A tyrosine sits among the mostly greasy helical side chains on one face of KhpA, an RNA-binding protein from Chloroflexota. The binder facing it is a nanobody, with three binding loops, CDR1 to CDR3. Everything said here about structures and binding comes from computed predictions, not measurements.

Target sequence: MAETSDRNEEDTRDFSDEDGSPVDAMREMIEYIARALASNPDNVSVTDEGDGDHIFLRLSVDDEDKGKVIGRNGRVAQSMRSLLRVAAVKTDTRVSLEID

Starting nanobody: QVQLQESGGGLVQAGGSLRLSCAASGNLSNILLIGWYRQAPGKERELVAGILVKRTIIYADSVKGRFTISRDNAKNTVYLQMNSLKPEDTAVYYCAVTKLSIDGGRPLDTYWGQGTQVTVSS

Co-folded model of the target and the binder:
């Protein structure tokens, strides 16, 4: 990759050092969303399982927070599933989200 | 509300390089994904490169090793460096931000730039 001396204000260094797997990125997105919505963010957890062809994400929250992460008419859950589909496009990986 | 201004597209010969820029302004809190999508004629819009909330970078397989996404946090600008361009990279390229919003009836929303044409001739 060619660098130019004219890019003195560009901050590119950190992204290359934090290369993560698509599964980690998906888990982090769901954790972030759920923690932002939950009354008890410390009890939010997301686990992943499955193999390279099919990834299952399991979101766990306190009972009082379940409605917040599902949302009215399931809109929050559907939005999370849509974002996961975008994140999975590069690998042809199937991703499922279950909310306990 | 997020405003996105793209620049850097154009016509280039196969094997050449281009650098796209996307300046973001407005309410930039709670960003979950910022990056670049492309849409070729007759095809669906697809994510090309993105930066997730914890700085995780993802790339479409077709551009891995040739494209590099980066950002300048001081300028709220995201870049896409495109090297070793091929005719199949020809598309309209869009900068996009997906963020968490608590004010709308929708918890996630995606804001799009106007798009910039990239044309790679053989």
């Amino acid at each position: 990759m060619a660098e130019t001396s004219d890019r003195n204000e560009e901050d590119t260094r950190d992204f290359s050092d934090e290369d993560g797997s698509p599964v980690d990125a998906m888990r982090e997105m769901i954790e972030y969303i759920a923690r932002a919505l939950a009354s008890n963010p410390d009890n939010v957890s997301v686990t992943d399982e499955g193999d390279g062809d099919h990834i299952f994400l399991r979101l766990s929250v306190d009972d009082e927070d379940k409605g917040k992460v599902i949302g009215r008419n399931g809109r929050v859950a559907q939005s999370m599933r849509s974002l996961l589909r975008v994140a999975a496009v590069k690998t042809d990986t199937r991703v499922s989200l279950e909310i306990d | 509300q997020v405003q996105l201004q793209e620049s850097g597209g154009g016509l280039v010969q196969a094997g050449g390089s281009l650098r796209l820029s996307c300046a973001a302004s407005g309410n930039l809190s709670n960003i979950l994904l910022i990056g670049w999508y492309r849409q070729a004629p007759g095809k669906e819009r697809e994510l090309v490169a993105g930066i997730l909330v914890k700085r995780t970078i993802i790339y479409a397989d077709s551009v891995k090793g040739r494209f590099t996404i980066s950002r300048d946090n001081a300028k709220n600008t995201v870049y896409l460096q495109m090297n070793s361009l091929k005719p199949e990279d020809t598309a309209v390229y869009y900068c996009a931000v997906t963020k968490l919003s608590i004010d709308g009836g929708r918890p996630l929303d995606t804001y799009w730039g106007q798009g910039t044409q990239v044309t790679v001739s053989s």

Numbering is sequential along each chain, not by an antibody scheme. Each candidate edits the working design, the best nanobody so far, and is compared with it.

True or false: Leu32 to Phe, in CDR1, is predicted to outperform the working design.

Result: False, it does far worse. Leu32 rests against the target's Tyr32 and Ile33, whereas the Phe candidate has no reliable placement. A rigid ring may be too bulky here.

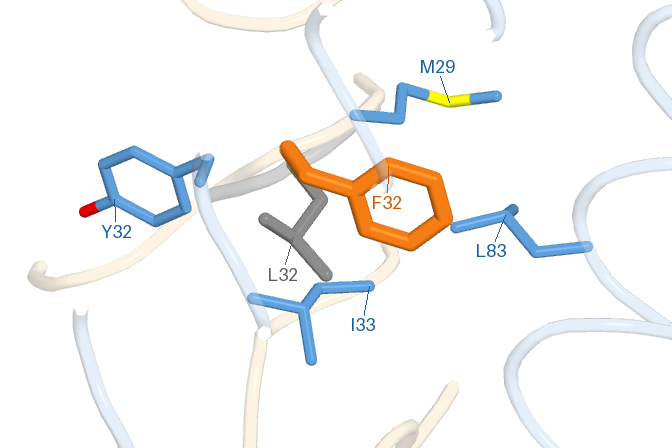
Leu32 to Phe near target Tyr32 and Ile33, with the old side chain gray, the new one orange and target residues blue. Each close-up shows one of several predicted models, with close polar atoms joined by dashes; a bond that most other predictions lack is treated as absent in the text.

How does Ile57 to Phe, in CDR2, compare in predicted affinity?

Result: It falls far short. Ile57 only grazes the target's Ser16, Asp19 and Gly20, and with Phe the model cannot settle on a complex. Such light contacts do not explain the loss.

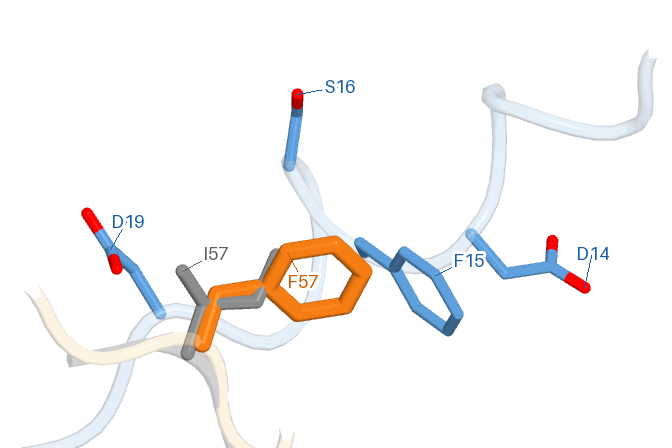
Ile57 to Phe near target Phe15, Ser16 and Asp19.

Does predicted binding survive Leu33 to Asn, in CDR1, intact?

Result: No, it weakens sharply. Leu33 brushes the target's Leu83 and Val86, while the Asn candidate's placement is uncertain. These hydrocarbon neighbours probably offer an amide nothing to replace the water it gives up.

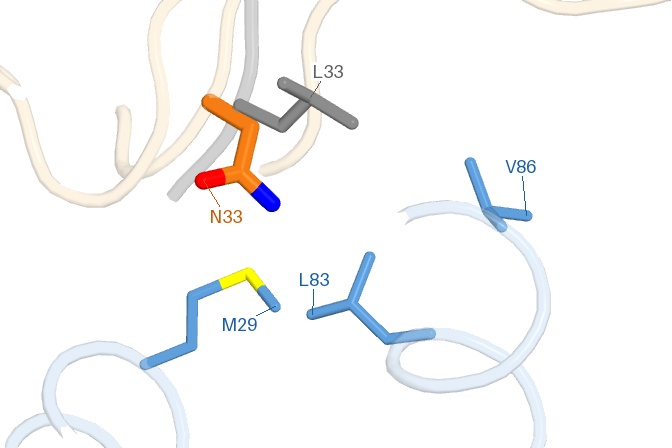
Leu33 to Asn near target Met29, Leu83 and Val86.

In the model, does Asn30 to Thr, in CDR1, tighten or loosen the complex?

Result: It loosens it. Asn30 lightly touches the target's Tyr32, and Thr leaves no dependable arrangement to inspect. Its shorter, branched side chain may meet the tyrosine less easily.

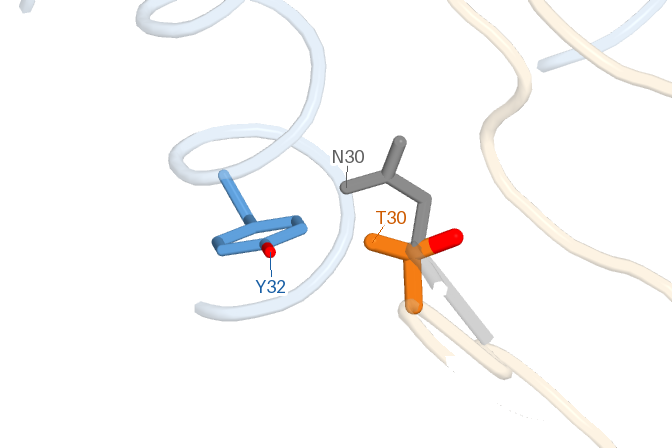
Asn30 to Thr beside target Tyr32.

Would Asn30 to Ile, with Leu100 to Phe in CDR3, be expected to bind less well?

Result: Yes, less well. Asn30 skims the target's Tyr32, and Leu100 its Ile33 and Ala36. The new complex is too uncertain to read, and either edit could be responsible.

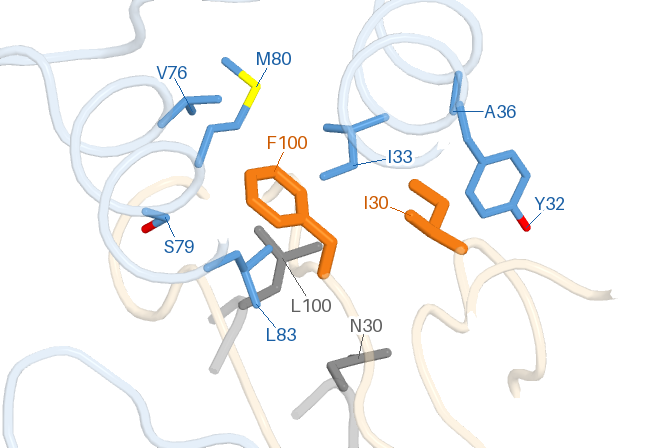
Asn30 to Ile and Leu100 to Phe near target Tyr32, Ile33 and Ala36.

True or false: Leu108 to Asn, in CDR3, improves predicted binding.

Result: False, it is far worse. Leu108 nestles against the target's Ile33, Ser79 and Leu83, but with Asn no convincing complex emerges. A small polar group likely cannot replace this hydrophobic anchor.

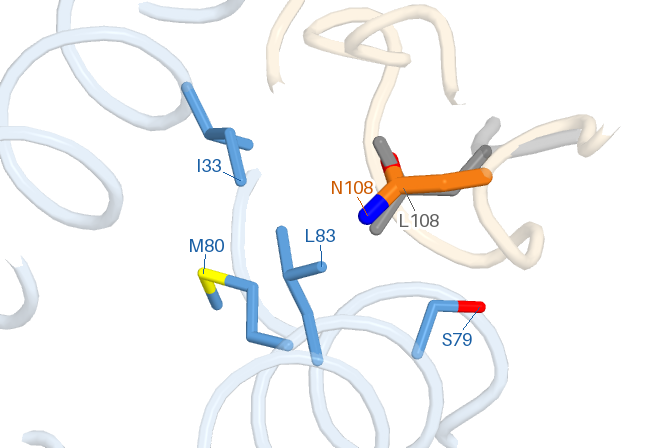
Leu108 to Asn near target Ile33, Ser79 and Leu83.

Where does Tyr59 to Phe, in CDR2, stand in predicted affinity?

Result: It falls short. Tyr59 has no lasting target contact, while Phe leans on the target's Ser16 as the nanobody shifts. The new contact does not explain the decline.

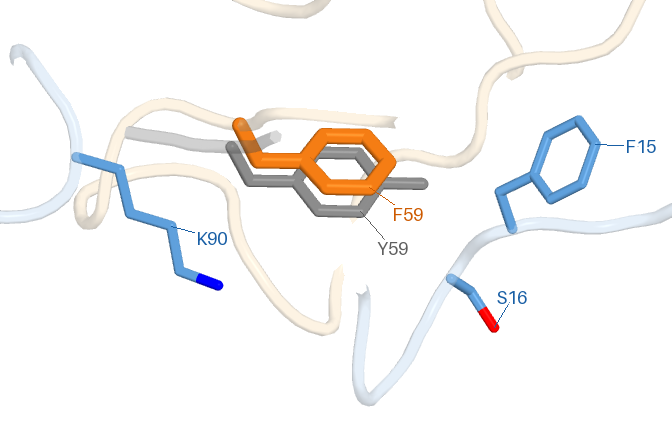
Tyr59 to Phe near target Phe15, Ser16 and Lys90.

Does modelled binding hold up under Ile51 to Leu, in CDR2?

Result: No, it weakens greatly. Ile51 does not consistently touch the target, yet Leu leaves the docking unresolved. Contacts give no explanation, though Ile51 may support the loop's shape.

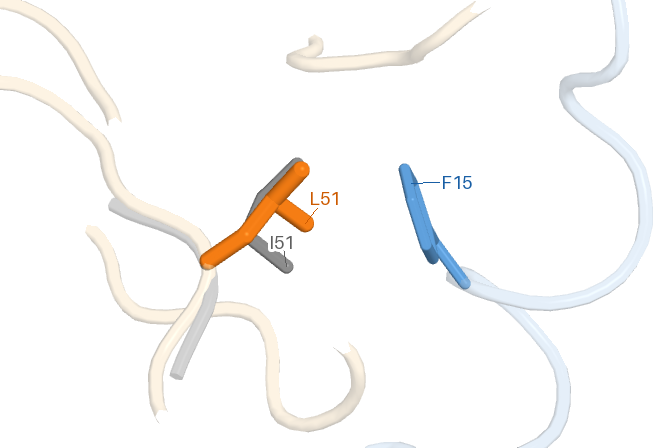
Ile51 to Leu with target Phe15.

Does Arg55 to Asn, in CDR2, tighten or loosen the modelled complex?

Result: It tightens it greatly, and this candidate becomes the working design. Arg55 forms a salt bridge with the target's Glu18, whereas Asn lies against its Phe15. Binder Val53 gains contact with target Glu28, and binder Ile58 with target Ala87, although binder Thr56 loses its hydrogen bond to Glu28. Exposed salt bridges often contribute little, and the shorter side chain may let the loop seat better.

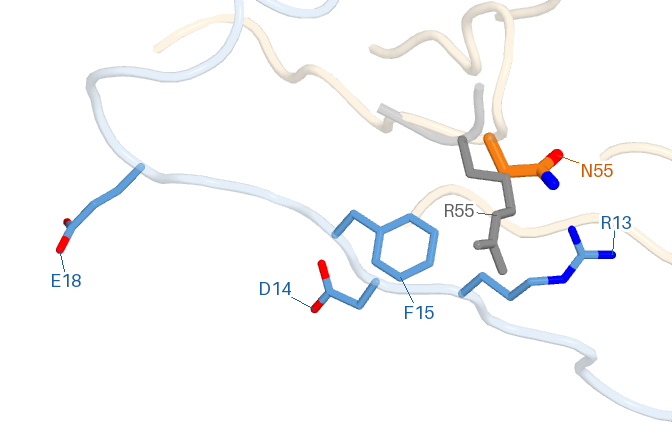
Arg55 to Asn near target Phe15 and Glu18.

Would Leu52 to Ile, in CDR2, bind less well in the model?

Result: Yes, less well. Leu52 touches the target's Ala25, and Ile also reaches its Met29. But the nanobody moves: despite gains at Thr56 and Tyr59, its Val53 leaves target Met29 and its Thr98 leaves target Leu83. That lost hydrophobic packing may outweigh the gains.

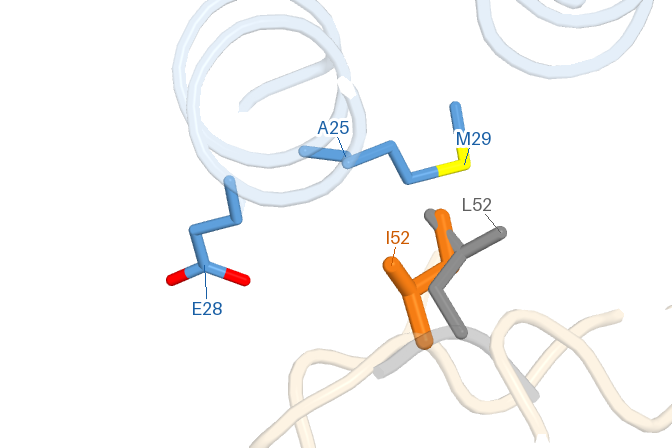
Leu52 to Ile near target Ala25, Glu28 and Met29.

True or false: Thr56 to Ile with Ile57 to Leu, both in CDR2, is predicted to beat the working design.

Result: False, it does far worse. Thr56 sits against the target's Ala25, and Ile57 just reaches its Phe15. The edited nanobody finds no trustworthy position, and the two effects cannot be separated.

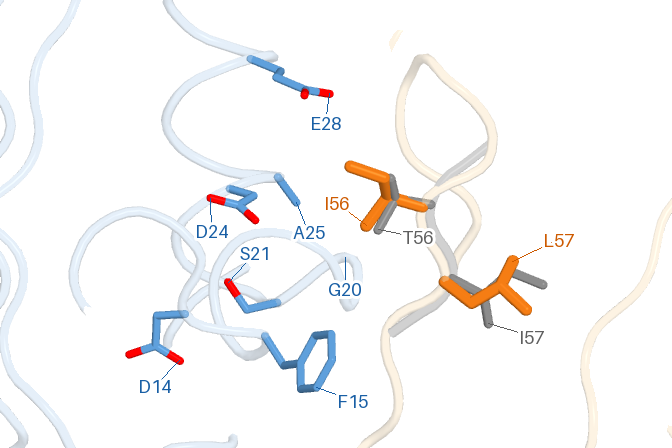
Thr56 to Ile and Ile57 to Leu near target Phe15, Ala25 and Glu28.

How does Asn30 to His, with Ile102 to Leu in CDR3, compare in predicted affinity?

Result: It outperforms the working design, and both edits carry forward. Asn30 by now hydrogen-bonds to the target's Tyr32, and His keeps that bond while adding contact with the tyrosine. Ile102 grazes the target's Ala36 and Leu37, whereas Leu settles onto Ala36. The nanobody also shifts, and neither edit can be credited alone.

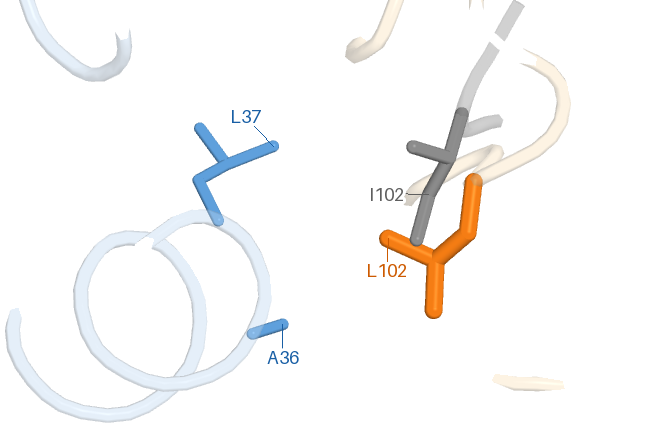
Ile102 to Leu near target Ala36 and Leu37.

Does predicted binding survive Val53 to Met, in CDR2?

Result: Yes, and it improves, so Met53 joins the working design. Val touches the target's Glu28 and Met29, and the longer, flexible Met extends to its Tyr32 too. Binder Leu108 also gains target Met80. Fuller coverage of the helices plausibly explains the improvement.

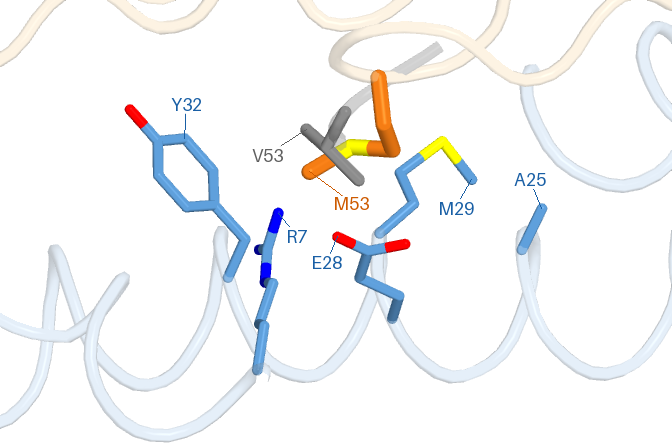
Val53 to Met near target Glu28, Met29 and Tyr32.

Does Lys54 to Arg with Ile58 to Leu, both in CDR2, tighten or loosen the modelled complex?

Result: It loosens it. Lys54 has no stable partner, while Arg forms a salt bridge with the target's Glu28. Leu58, like Ile, touches target Ala87. The nanobody shifts, but these contacts do not reveal why the pair loses.

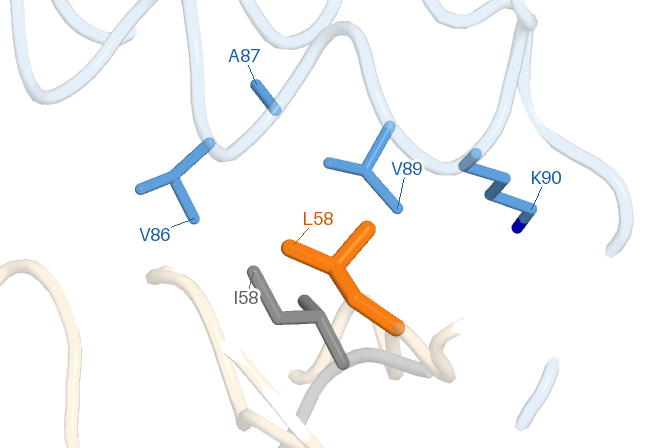
Ile58 to Leu near target Val86, Ala87 and Val89.

Would Leu32 to Val be expected to bind less well?

Result: No, about as well, and the working design keeps Leu. Leu32 now spans the target's Met29, Tyr32, Ile33 and Leu83, while Val keeps only Met29 and Tyr32. The nanobody shifts and its Pro107 picks up target Leu37, perhaps compensating.

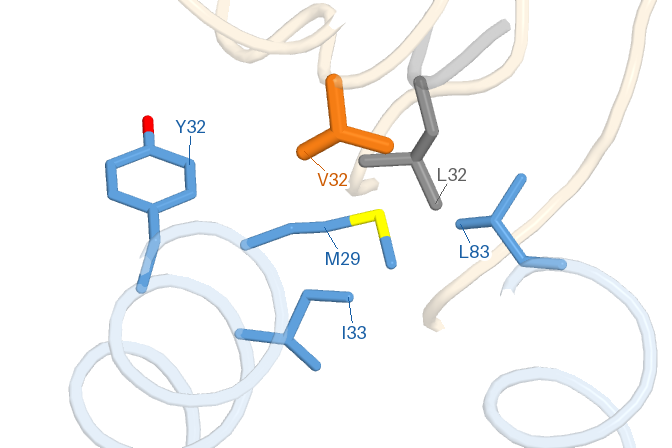
Leu32 to Val near target Met29, Tyr32, Ile33 and Leu83.

True or false: Leu32 to Phe improves predicted binding in the current working design.

Result: False, it is again far worse. Leu's fit among the target's Met29, Tyr32, Ile33 and Leu83 gives way to an uncertain complex. Since smaller Val is tolerated, limited room is a reasonable inference.

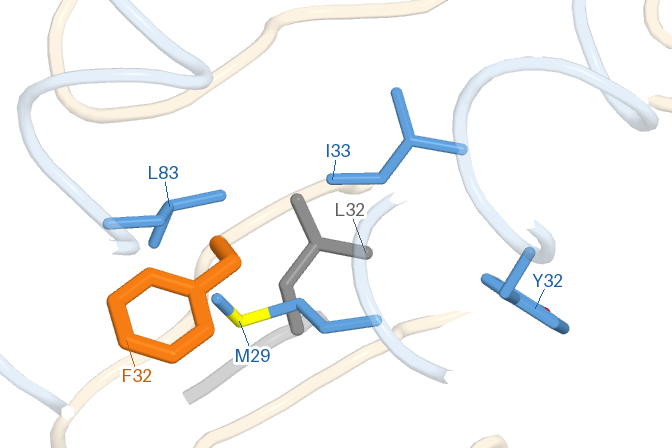
Leu32 to Phe near target Met29, Tyr32, Ile33 and Leu83.

How does Leu32 to Met with Leu52 to Asn fare in predicted affinity?

Result: It falls far short. Met32 keeps Leu's contacts except target Leu83. Where Leu52 simply touches target Ala25, Asn hydrogen-bonds to that residue's backbone and to target Glu28, and meets target Met29. As the nanobody shifts, its Leu108 gains target Leu83, but its Leu33 and Thr98 lose that residue and its Ile58 loses target Ala87. The hydrogen bonds apparently cannot repay the lost packing, though neither edit is isolated.

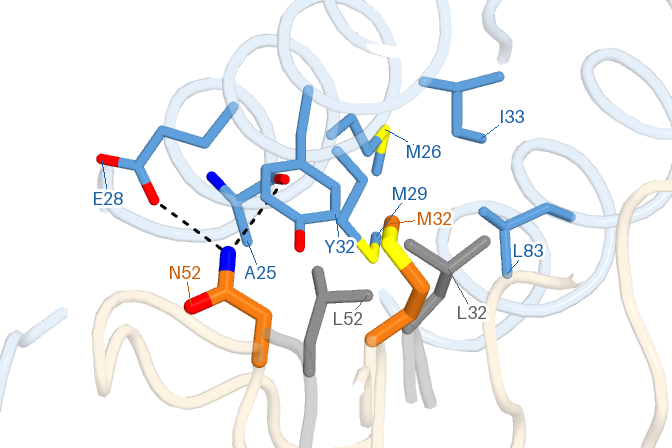
Leu32 to Met and Leu52 to Asn near target Ala25, Glu28, Met29 and Leu83.

Does modelled binding survive Thr56 to Asp intact?

Result: Yes, essentially unchanged, and the working design keeps Thr. Contact with the target's Ala25 gives way to a salt bridge with its Lys90. The nanobody shifts, gaining contacts at its Leu33, Lys54 and Ile58 and losing others at its Leu32, Tyr37 and Leu52. The trades appear to cancel.

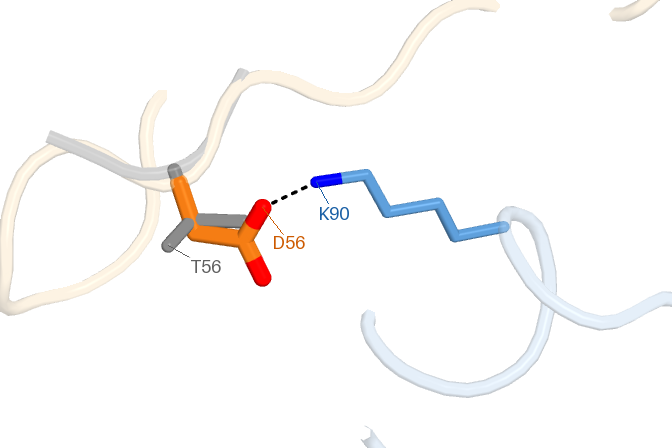
Thr56 to Asp beside target Lys90.

The best design overall carries Asn30 to His, Val53 to Met, Arg55 to Asn and Ile102 to Leu. It is predicted to bind far better than the start, with a confidently modelled interface.

Final nanobody: QVQLQESGGGLVQAGGSLRLSCAASGNLSHILLIGWYRQAPGKERELVAGILMKNTIIYADSVKGRFTISRDNAKNTVYLQMNSLKPEDTAVYYCAVTKLSLDGGRPLDTYWGQGTQVTVSS

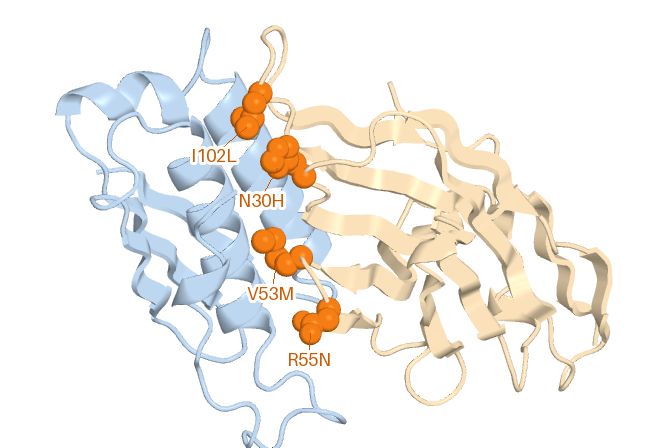
The final complex, with the target pale blue, the binder pale orange and the edited side chains as orange spheres.

The predictions favor a binder that covers KhpA's hydrophobic helices with well-fitted, mostly aliphatic side chains. Binder position 32 suits Leu or Val against target Met29 and Tyr32. Binder Leu33 covers target Leu83, and binder Leu108 covers target Ile33, Ser79 and Met80. Around target Tyr32, the favored design has a hydrogen-bonding His30, a long, flexible Met53 and Leu100. At the margins, binder Leu52 meets target Ala25, binder Leu102 meets target Ala36, and framework Tyr37 and Leu47 meet target Val86. Binder position 55 favors small, neutral Asn over Arg.

In the binder, the predictions argue against Phe at 32, 57 or 59, Asn at 33 or 108, Thr at 30, and even swapping Leu and Ile at 51 or 52. They also give no reason to trade hydrophobic packing for extra salt bridges or hydrogen bonds.